# Nanobody edits at the interface with a CdiI immunity protein

The target was a CdiI immunity protein domain-containing protein from Erwiniaceae.

Target sequence: MKSFIKALHVWRIKRRYAFTGILLQAYFFDDFDIYGDTVEEIVASYRECYKDNYNLLRAEVEELLLLPDSELAERMALLAENQFDPELWGETWRSFLLRVLAALE

Starting nanobody, numbered sequentially along the chain: EVQLQASGGGFVQPGGSLRLSCAASGYTSSTGARGWFRQAPGKEREFVSAIATSGPVVTYYADSVKGRFTISRDNSKNTVYLQMNSLRAEDTATYYCAPIRIFADPRSESGYKYWGQGTQVTVSS

Folding the sequences together gives this model.
Amino acid sequence: MKSFIKALHVWRIKRRYAFTGILLQAYFFDDFDIYGDTVEEIVASYRECYKDNYNLLRAEVEELLLLPDSELAERMALLAENQFDPELWGETWRSFLLRVLAALE
Amino acid sequence: EVQLQASGGGFVQPGGSLRLSCAASGYTSSTGARGWFRQAPGKEREFVSAIATSGPVVTYYADSVKGRFTISRDNSKNTVYLQMNSLRAEDTATYYCAPIRIFADPRSESGYKYWGQGTQVTVSS
């Protein structure tokens, strides 16, 4: 029962933030030099590719930014599948998402 | 794809110094993070040092080189340097530099791509 509840929780997070998951896994986790070297360049590549619906990613990021820091970090670790962490490089998940949001404007 | 050239290796006595360079060809890879790994014959490639090249300065060092090696960058030349002081016989290895995926763990080989040719460092009395 507890493992089923955890699996459902993870599934709901990944479904709710599906576009954020794509950004992290397809654009940041893969080869960064295909899409750029900075957060801003990589997000610009996403925006160009998804120019008809990148507003869906923006809405997800805005919602995530409403969470307290501990809950935000938990969800972002799940969405990134623990493949990378901005805190290793002097940022937070919040500062990272603020950069993403700015690049989507 | 990024092409990084490691250079500056050579033969040196214990206690000596060398400065390695990691230069990118004139490609958009001038930003981001770079790191150094080394491999001695018969050993696994091991992490040495890493630096971010485009944002705030963030550096990492393996425990075995901390205090003896200094990593730095010159963005005008799109080059990362590894200043190696107080060299020891166990520092003998081929040294490789490579770009690091954004926000990846610099100590993990899996965060690196496009390993180029290395430069040989030999420390012998």

Every structure and every effect on binding described here was predicted by computation, and none was measured.

## CDR1 and the flanks of CDR3

Step 1 combined Thr28Ile and Gly32Tyr in CDR1 with Arg107Tyr and Lys113Arg in CDR3, and predicted affinity decreased sharply. Lys113 had formed a salt bridge with target Asp31, while the other edited residues had little or no contact. The variant could not be placed reliably on the target, and no single edit could be blamed. The starting design remained the parent, the best design so far.

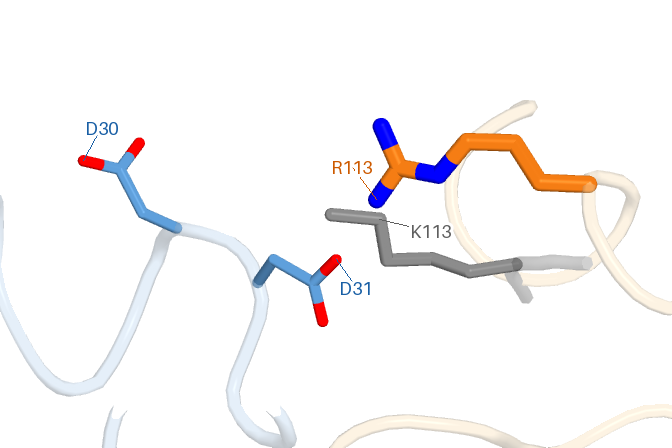
Lys113Arg near target Asp30 and Asp31, overlaid on the parent's pose, with the old side chain gray, the new one orange and target residues blue. Throughout, dashed lines are the polar contacts of just the one model drawn; a bond that most other predictions lack is treated as absent in the text.

Step 2 made the lone CDR1 edit Ser29Arg, which outperformed the parent in silico and was carried forward. Serine had grazed target Asp37, and arginine lay loosely against both target Asp37 and Glu41. Binder Lys113 gained salt bridges to target Asp33 and Asp37, while binder Pro99 lost its packing on target Phe32. Added positive charge may have suited this acidic patch, although the arginine formed no salt bridge itself.

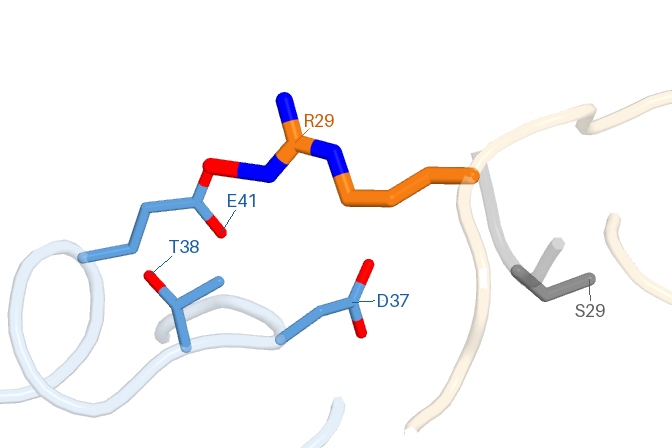
Ser29Arg beside target Asp37, Thr38 and Glu41, with the old binder overlaid on the new pose.

In step 3, the CDR3 edits Ile102Thr, Phe103Pro, Ala104Gly and Tyr114Met greatly lowered computed binding. Ile102 had packed on target Phe28, Thr38, Val39 and Ile42. Phe103 had sat among target Val39, Phe84, Pro86, Trp89 and Phe96, with a main-chain hydrogen bond to target Asp85. Smaller side chains probably left these surfaces uncovered, and proline cannot donate a backbone hydrogen bond. No dependable pose emerged to test either explanation.

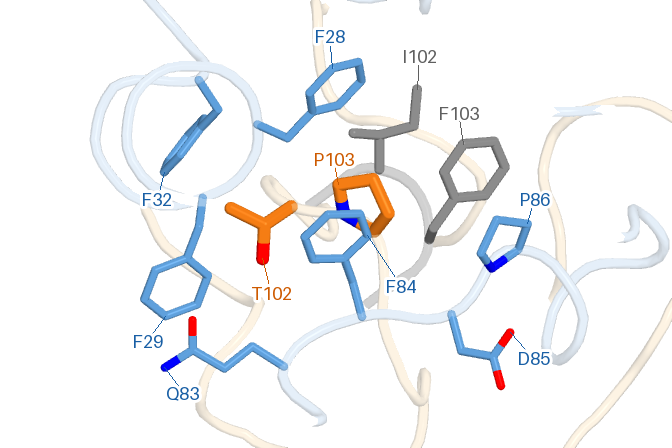
Phe103Pro and Ile102Thr on the parent's pose, with target Phe28, Phe29, Phe84, Asp85 and Pro86.

Step 4 paired Pro106Thr with Tyr114Trp, both in CDR3, and the variant was much less likely to bind, by the model. Pro106 had rested on target Trp89, and Tyr114 had hydrogen-bonded to target Asp33. Threonine may have loosened the loop, and tryptophan lacks the tyrosine hydroxyl, but the new pose was too uncertain to separate these effects.

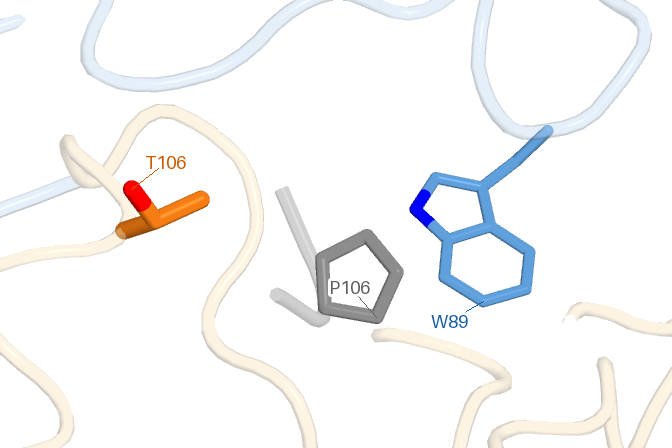
Pro106Thr next to target Trp89, overlaid on the parent's pose.

## The middle of CDR3 and its neighbours

Step 5 introduced Ser30Asn in CDR1 and Ile102Leu in CDR3. The modelled interface improved, and this variant became the parent. Position 30 had no stable contact before or after. Leucine kept the hydrophobic packing on target Phe28, Thr38 and Val39 but no longer reached target Ile42. These contacts did not explain the gain, and neither edit was tested alone.

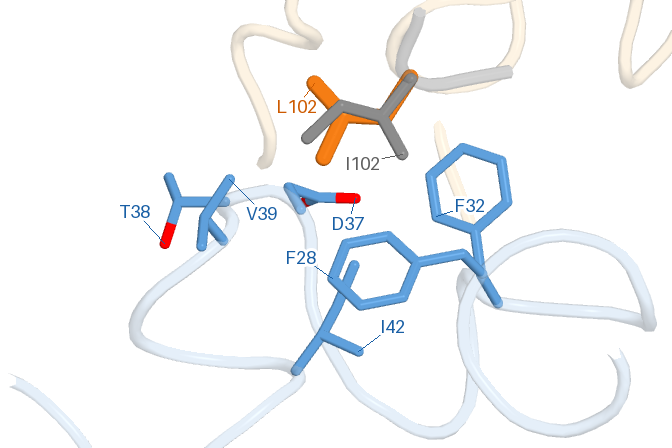
Ile102Leu among target Phe28, Thr38, Val39 and Ile42.

With Ala52Met in CDR2 and Leu102Tyr in step 6, predicted affinity was essentially unchanged, so the parent stayed. Methionine packed on target Trp89 as alanine had. Tyr102 kept target Phe28 and Val39 and exchanged target Thr38 for Trp89. The pose shifted: binder Pro56 gained packing on target Gly90, binder Tyr60 moved from target Trp89 to Leu88, and binder Phe103 and Pro106 lost target Val39 and Trp89, respectively. The larger side chains were apparently accommodated by trading contacts.

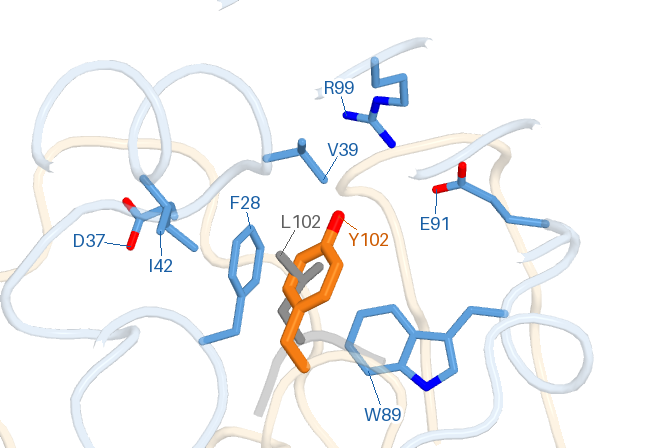
Leu102Tyr with target Phe28, Val39, Ile42 and Trp89.

Step 7, Phe103Lys with Ala104Ile, underperformed badly in silico and gave no credible pose. Lysine replaced the ring lodged among target Phe84, Pro86, Trp89 and Phe96, where burying a charge would probably be costly. Ala104 had hydrogen-bonded through its backbone to target Trp89, and a branched side chain might also have disturbed that geometry.

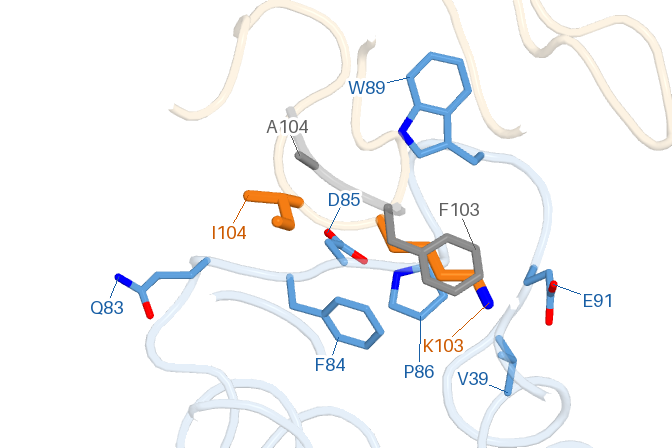
Phe103Lys and Ala104Ile on the parent's pose, near target Phe84, Asp85, Pro86 and Trp89.

Step 8 made Phe103Leu alone, and computed binding went down steeply. The phenylalanine had covered a pocket lined by target Val39, Phe84, Pro86, Trp89 and Phe96, whereas the leucine variant had no well-defined pose. Since leucine is also nonpolar, hydrophobicity alone seemed insufficient. The pocket probably required the size and flat face of an aromatic ring.

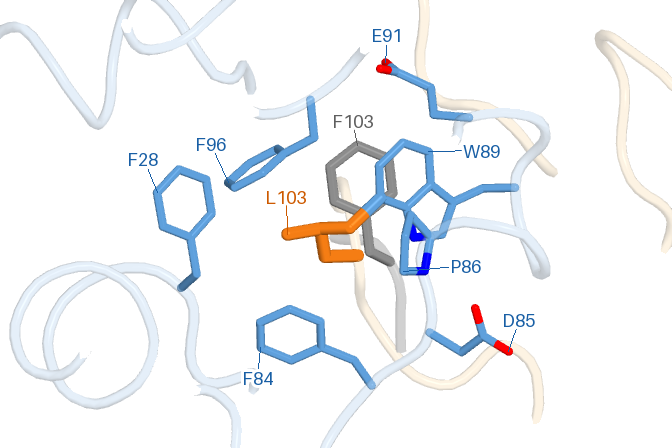
Phe103Leu with target Phe84, Pro86, Trp89 and Phe96.

Step 9 combined Ile51Leu in CDR2 with Leu102Ile, Phe103Tyr and Ala104Phe. Predicted affinity increased, and all four edits passed into the new parent. Tyr103 kept the aromatic packing and the main-chain bond to target Asp85, and added hydrogen bonds to target Glu91 and Arg99. Phe104 retained the backbone bond to target Trp89 and newly packed on target Phe29 and Phe84. Ile102 touched target Trp89 in place of Val39, and Leu51 made no lasting contact.

Elsewhere, binder Ser54 gained hydrogen bonds to target Glu91 and Arg99, and binder Pro56 packed on target Glu91. Binder Tyr60 and Pro106 lost their packing on target Trp89, and binder Lys113 its salt bridge to target Asp37. Broader aromatic coverage and the polar bonds plausibly outweighed these losses, but the credit could not be divided among the edits.

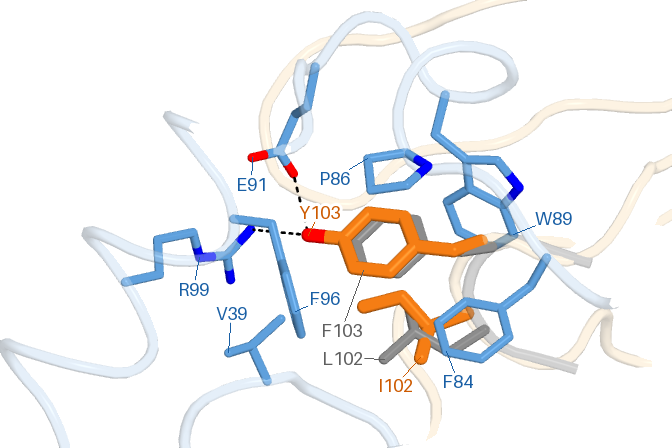
Phe103Tyr and Leu102Ile with target Val39, Phe84, Trp89, Glu91 and Arg99.

## CDR1, CDR2 and CDR3 around target Asp37 and Trp89

Step 10 brought together Arg29Ser, Ser54Glu, Ile102Pro and Phe104Gly, and the modelled interface deteriorated severely. Ser29 hydrogen-bonded to target Glu41 instead of packing on target Asp37. Glu54 formed a salt bridge with target Arg99, but lost the bond to target Glu91 and lay close to the like charge of target Glu40. Pro102 kept target Phe28 but left Thr38 and Trp89. Gly104 kept its backbone bond while giving up target Phe29 and Phe84, and binder Arg101 lost its bond to target Phe29. Lost packing and charge repulsion probably outweighed the new polar contacts.

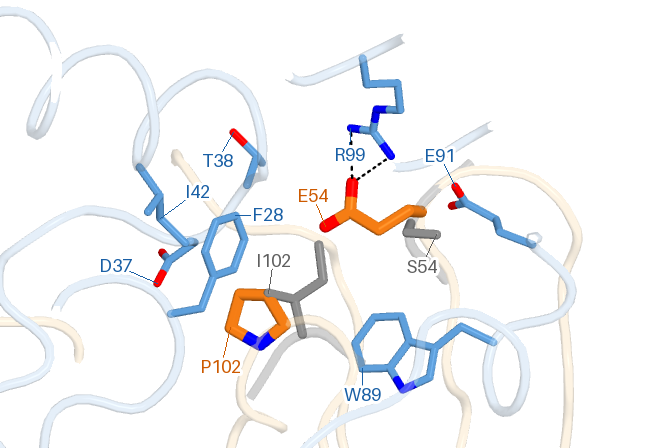
Ile102Pro and Ser54Glu with target Phe28, Asp37, Ile42, Trp89 and Arg99.

After Thr31Val in CDR1 and Pro106Arg in step 11, the nanobody was far less likely to bind, by the model, and its position on the target was unresolved. Thr31 had packed on target Asp37 and Thr38, and valine offered a similar shape without the hydroxyl. Pro106 had only brushed target Leu88 and Trp89, so any cost of replacing it may have come through loop shape.

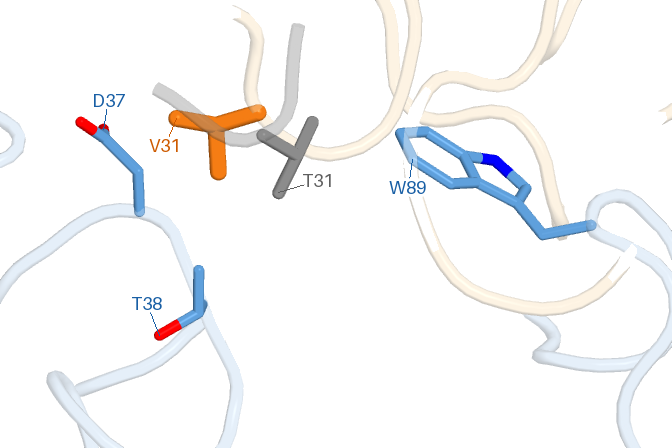
Thr31Val near target Asp37, Thr38 and Trp89, overlaid on the parent's pose.

Step 12 was the single CDR3 edit Arg107Glu, which caused a large decrease in predicted affinity. The arginine had made only glancing contact with target Leu88, and the variant yielded no trustworthy pose, so direct contacts did not account for the result. Losing positive charge near an acidic target, or altering the fold of CDR3, could have been responsible.

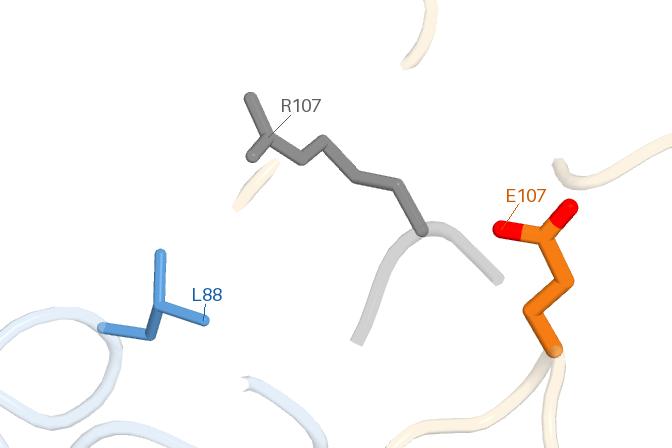
Arg107Glu beside target Leu88, overlaid on the parent's pose.

In step 13, Ala52Ser, Ser54Gln and Val58Ile in CDR2 accompanied Phe104Val, and computed binding fell a long way. Ala52 and Val58 had packed on target Trp89, Ser54 had bonded to target Glu91 and Arg99, and Phe104 had covered target Phe29 and Phe84. The edits may have crowded the CDR2 contacts while removing aromatic packing, but no reliable complex was obtained.

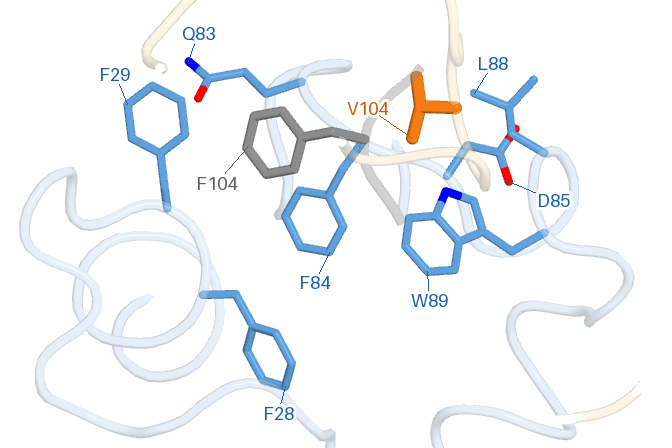
Phe104Val on the parent's pose, with target Phe28, Phe29, Phe84 and Trp89.

Step 14 combined Arg29Lys, Tyr103Lys, Lys113Asn and Tyr114Met, and the variant strongly underperformed the parent in silico, without a settled pose. Arg29 had packed on target Asp37, Lys113 had skimmed target Asp31 to Asp33, and Tyr114 had bonded to the backbone of target Phe32. Removing the ring from the pocket at position 103 was a likely cause, given step 8, though the other edits may have contributed.

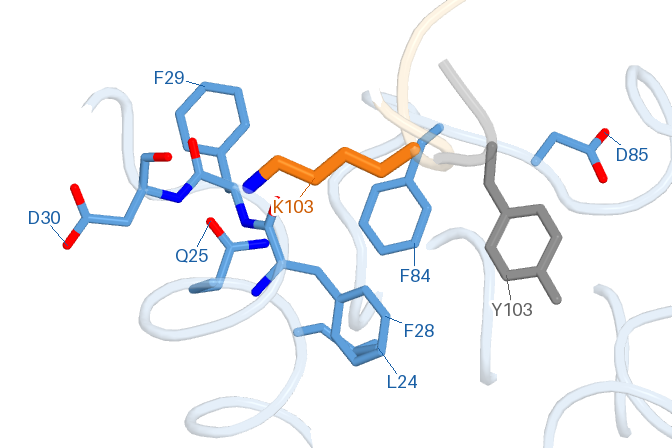
Tyr103Lys on the parent's pose, with target Phe28, Phe29, Phe84 and Asp85.

Step 15 made Arg29Asn, Pro56Ile, Ile102Thr and Arg107Phe, and the modelled interface deteriorated markedly. Asn29 still packed on target Asp37. Ile56 only grazed the target where proline had packed on target Gly90 and Glu91, and Phe107 made no steady contact. Thr102 traded packing on target Phe28, Thr38 and Trp89 for a hydrogen bond to the backbone of target Asp37. New bonds from binder Asn30 to target Glu41 and from binder Ser54 to target Arg99 apparently did not compensate.

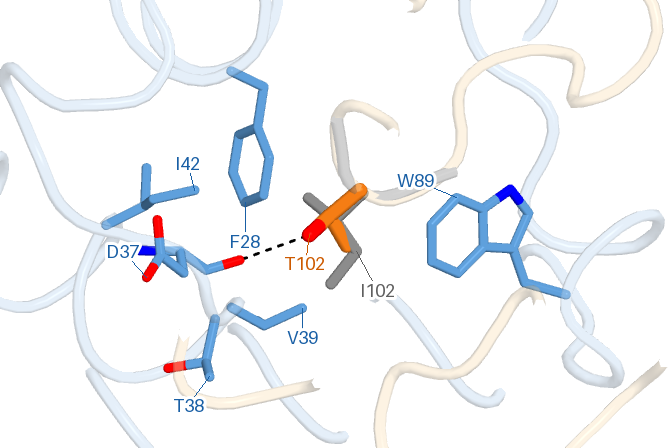
Ile102Thr with target Phe28, Asp37, Thr38 and Trp89.

## CDR3 at target Phe29 and Phe84, with CDR1

Step 16 changed only one CDR3 residue, Arg101Tyr, and computed binding went down drastically. Arg101 had both packed on target Phe29 and hydrogen-bonded to its backbone, and the tyrosine variant could not be positioned with confidence. Arginine's long, flexible, hydrogen-donating side chain probably suited this site better than a rigid ring, and its charge may have complemented nearby target Asp30 and Asp31.

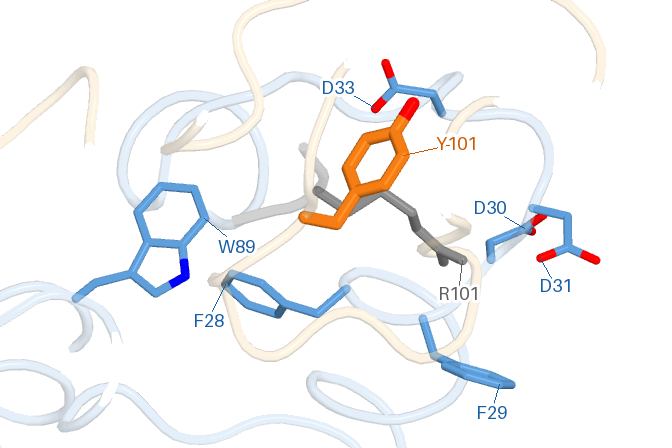
Arg101Tyr on the parent's pose, near target Phe29, Asp30, Asp31 and Asp33.

Step 17 paired Arg29Ser with Phe104Met, and predicted affinity decreased greatly. The pose shifted, and neither new residue held a stable contact. Position 29 lost target Asp37, while position 104 lost target Phe29, Phe84 and the backbone bond to Trp89. Binder Ser54, Pro56 and Arg101 also lost contacts. Methionine may have been a poor substitute for the ring, but the helpful edit of step 2 had been reversed at the same time.

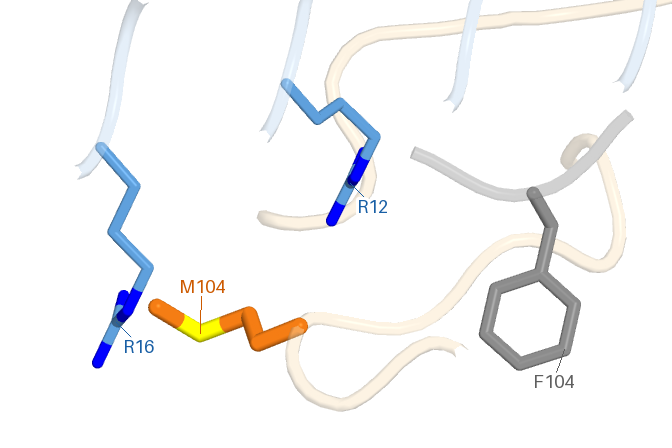
Phe104Met with target Arg12 and Arg16, with the old binder overlaid on the new pose.

Step 18, Arg29Val with Tyr103Phe, performed about as well as the parent in silico and was not carried forward. Val29 only brushed target Asp37. Phe103 preserved the pocket packing and the main-chain bond to target Asp85, but lost the hydrogen bonds to target Glu91 and Arg99. Binder Lys113 gained salt bridges to target Asp33 and Asp37, which may have offset the losses. The ring at position 103 thus appeared to matter more than its hydroxyl.

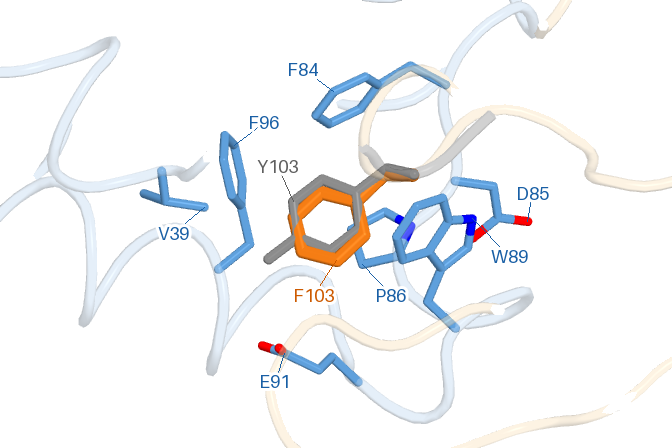
Tyr103Phe among target Val39, Phe84, Pro86, Trp89, Glu91 and Phe96.

## The interface as a whole

The best design came from step 9 and differed from the start by Ser29Arg, Ser30Asn, Ile51Leu, Phe103Tyr and Ala104Phe. Its predicted affinity was far higher than that of the starting nanobody, and its interface was modelled with confidence.

Final sequence: EVQLQASGGGFVQPGGSLRLSCAASGYTRNTGARGWFRQAPGKEREFVSALATSGPVVTYYADSVKGRFTISRDNSKNTVYLQMNSLRAEDTATYYCAPIRIYFDPRSESGYKYWGQGTQVTVSS

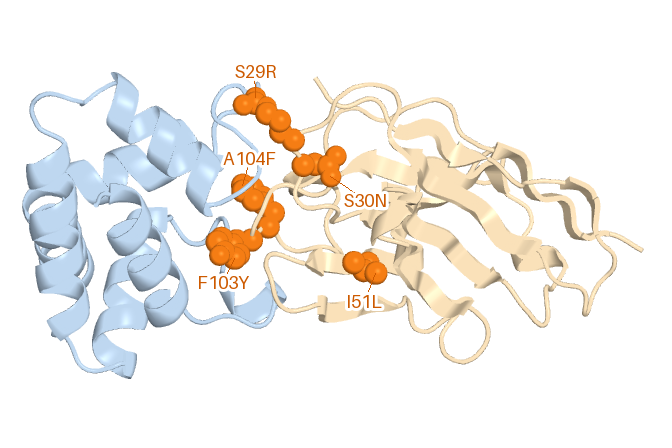
The final complex, with the target pale blue, the binder pale orange and the side chains that differ from the start as orange spheres.

The predictions favored an interface carried by binder positions 101 to 104. Position 103 called for an aromatic ring, tyrosine or phenylalanine, in the pocket around target Phe84, Pro86, Trp89 and Phe96. Arginine was preferred at 101, against target Phe29, and a sizeable hydrophobic side chain at 102, against target Phe28. Phenylalanine at 104 extended the packing to target Phe29 and Phe84, although its benefit was never isolated.

Around this core, the best model placed nonpolar binder residues Ala33, Ala52, Val58 and Ile100 on target Trp89, and binder Ser54 by target Glu91 and Arg99. Arginine was favored over serine at binder position 29, near target Asp37, though valine was tolerated in one combination. The predictions argued against a non-aromatic residue at binder position 103, tyrosine at 101 and glutamate at 107. With less certainty, because the edits came in groups, they also disfavored threonine or proline at 102 and the replacement of binder Pro106 or Tyr114.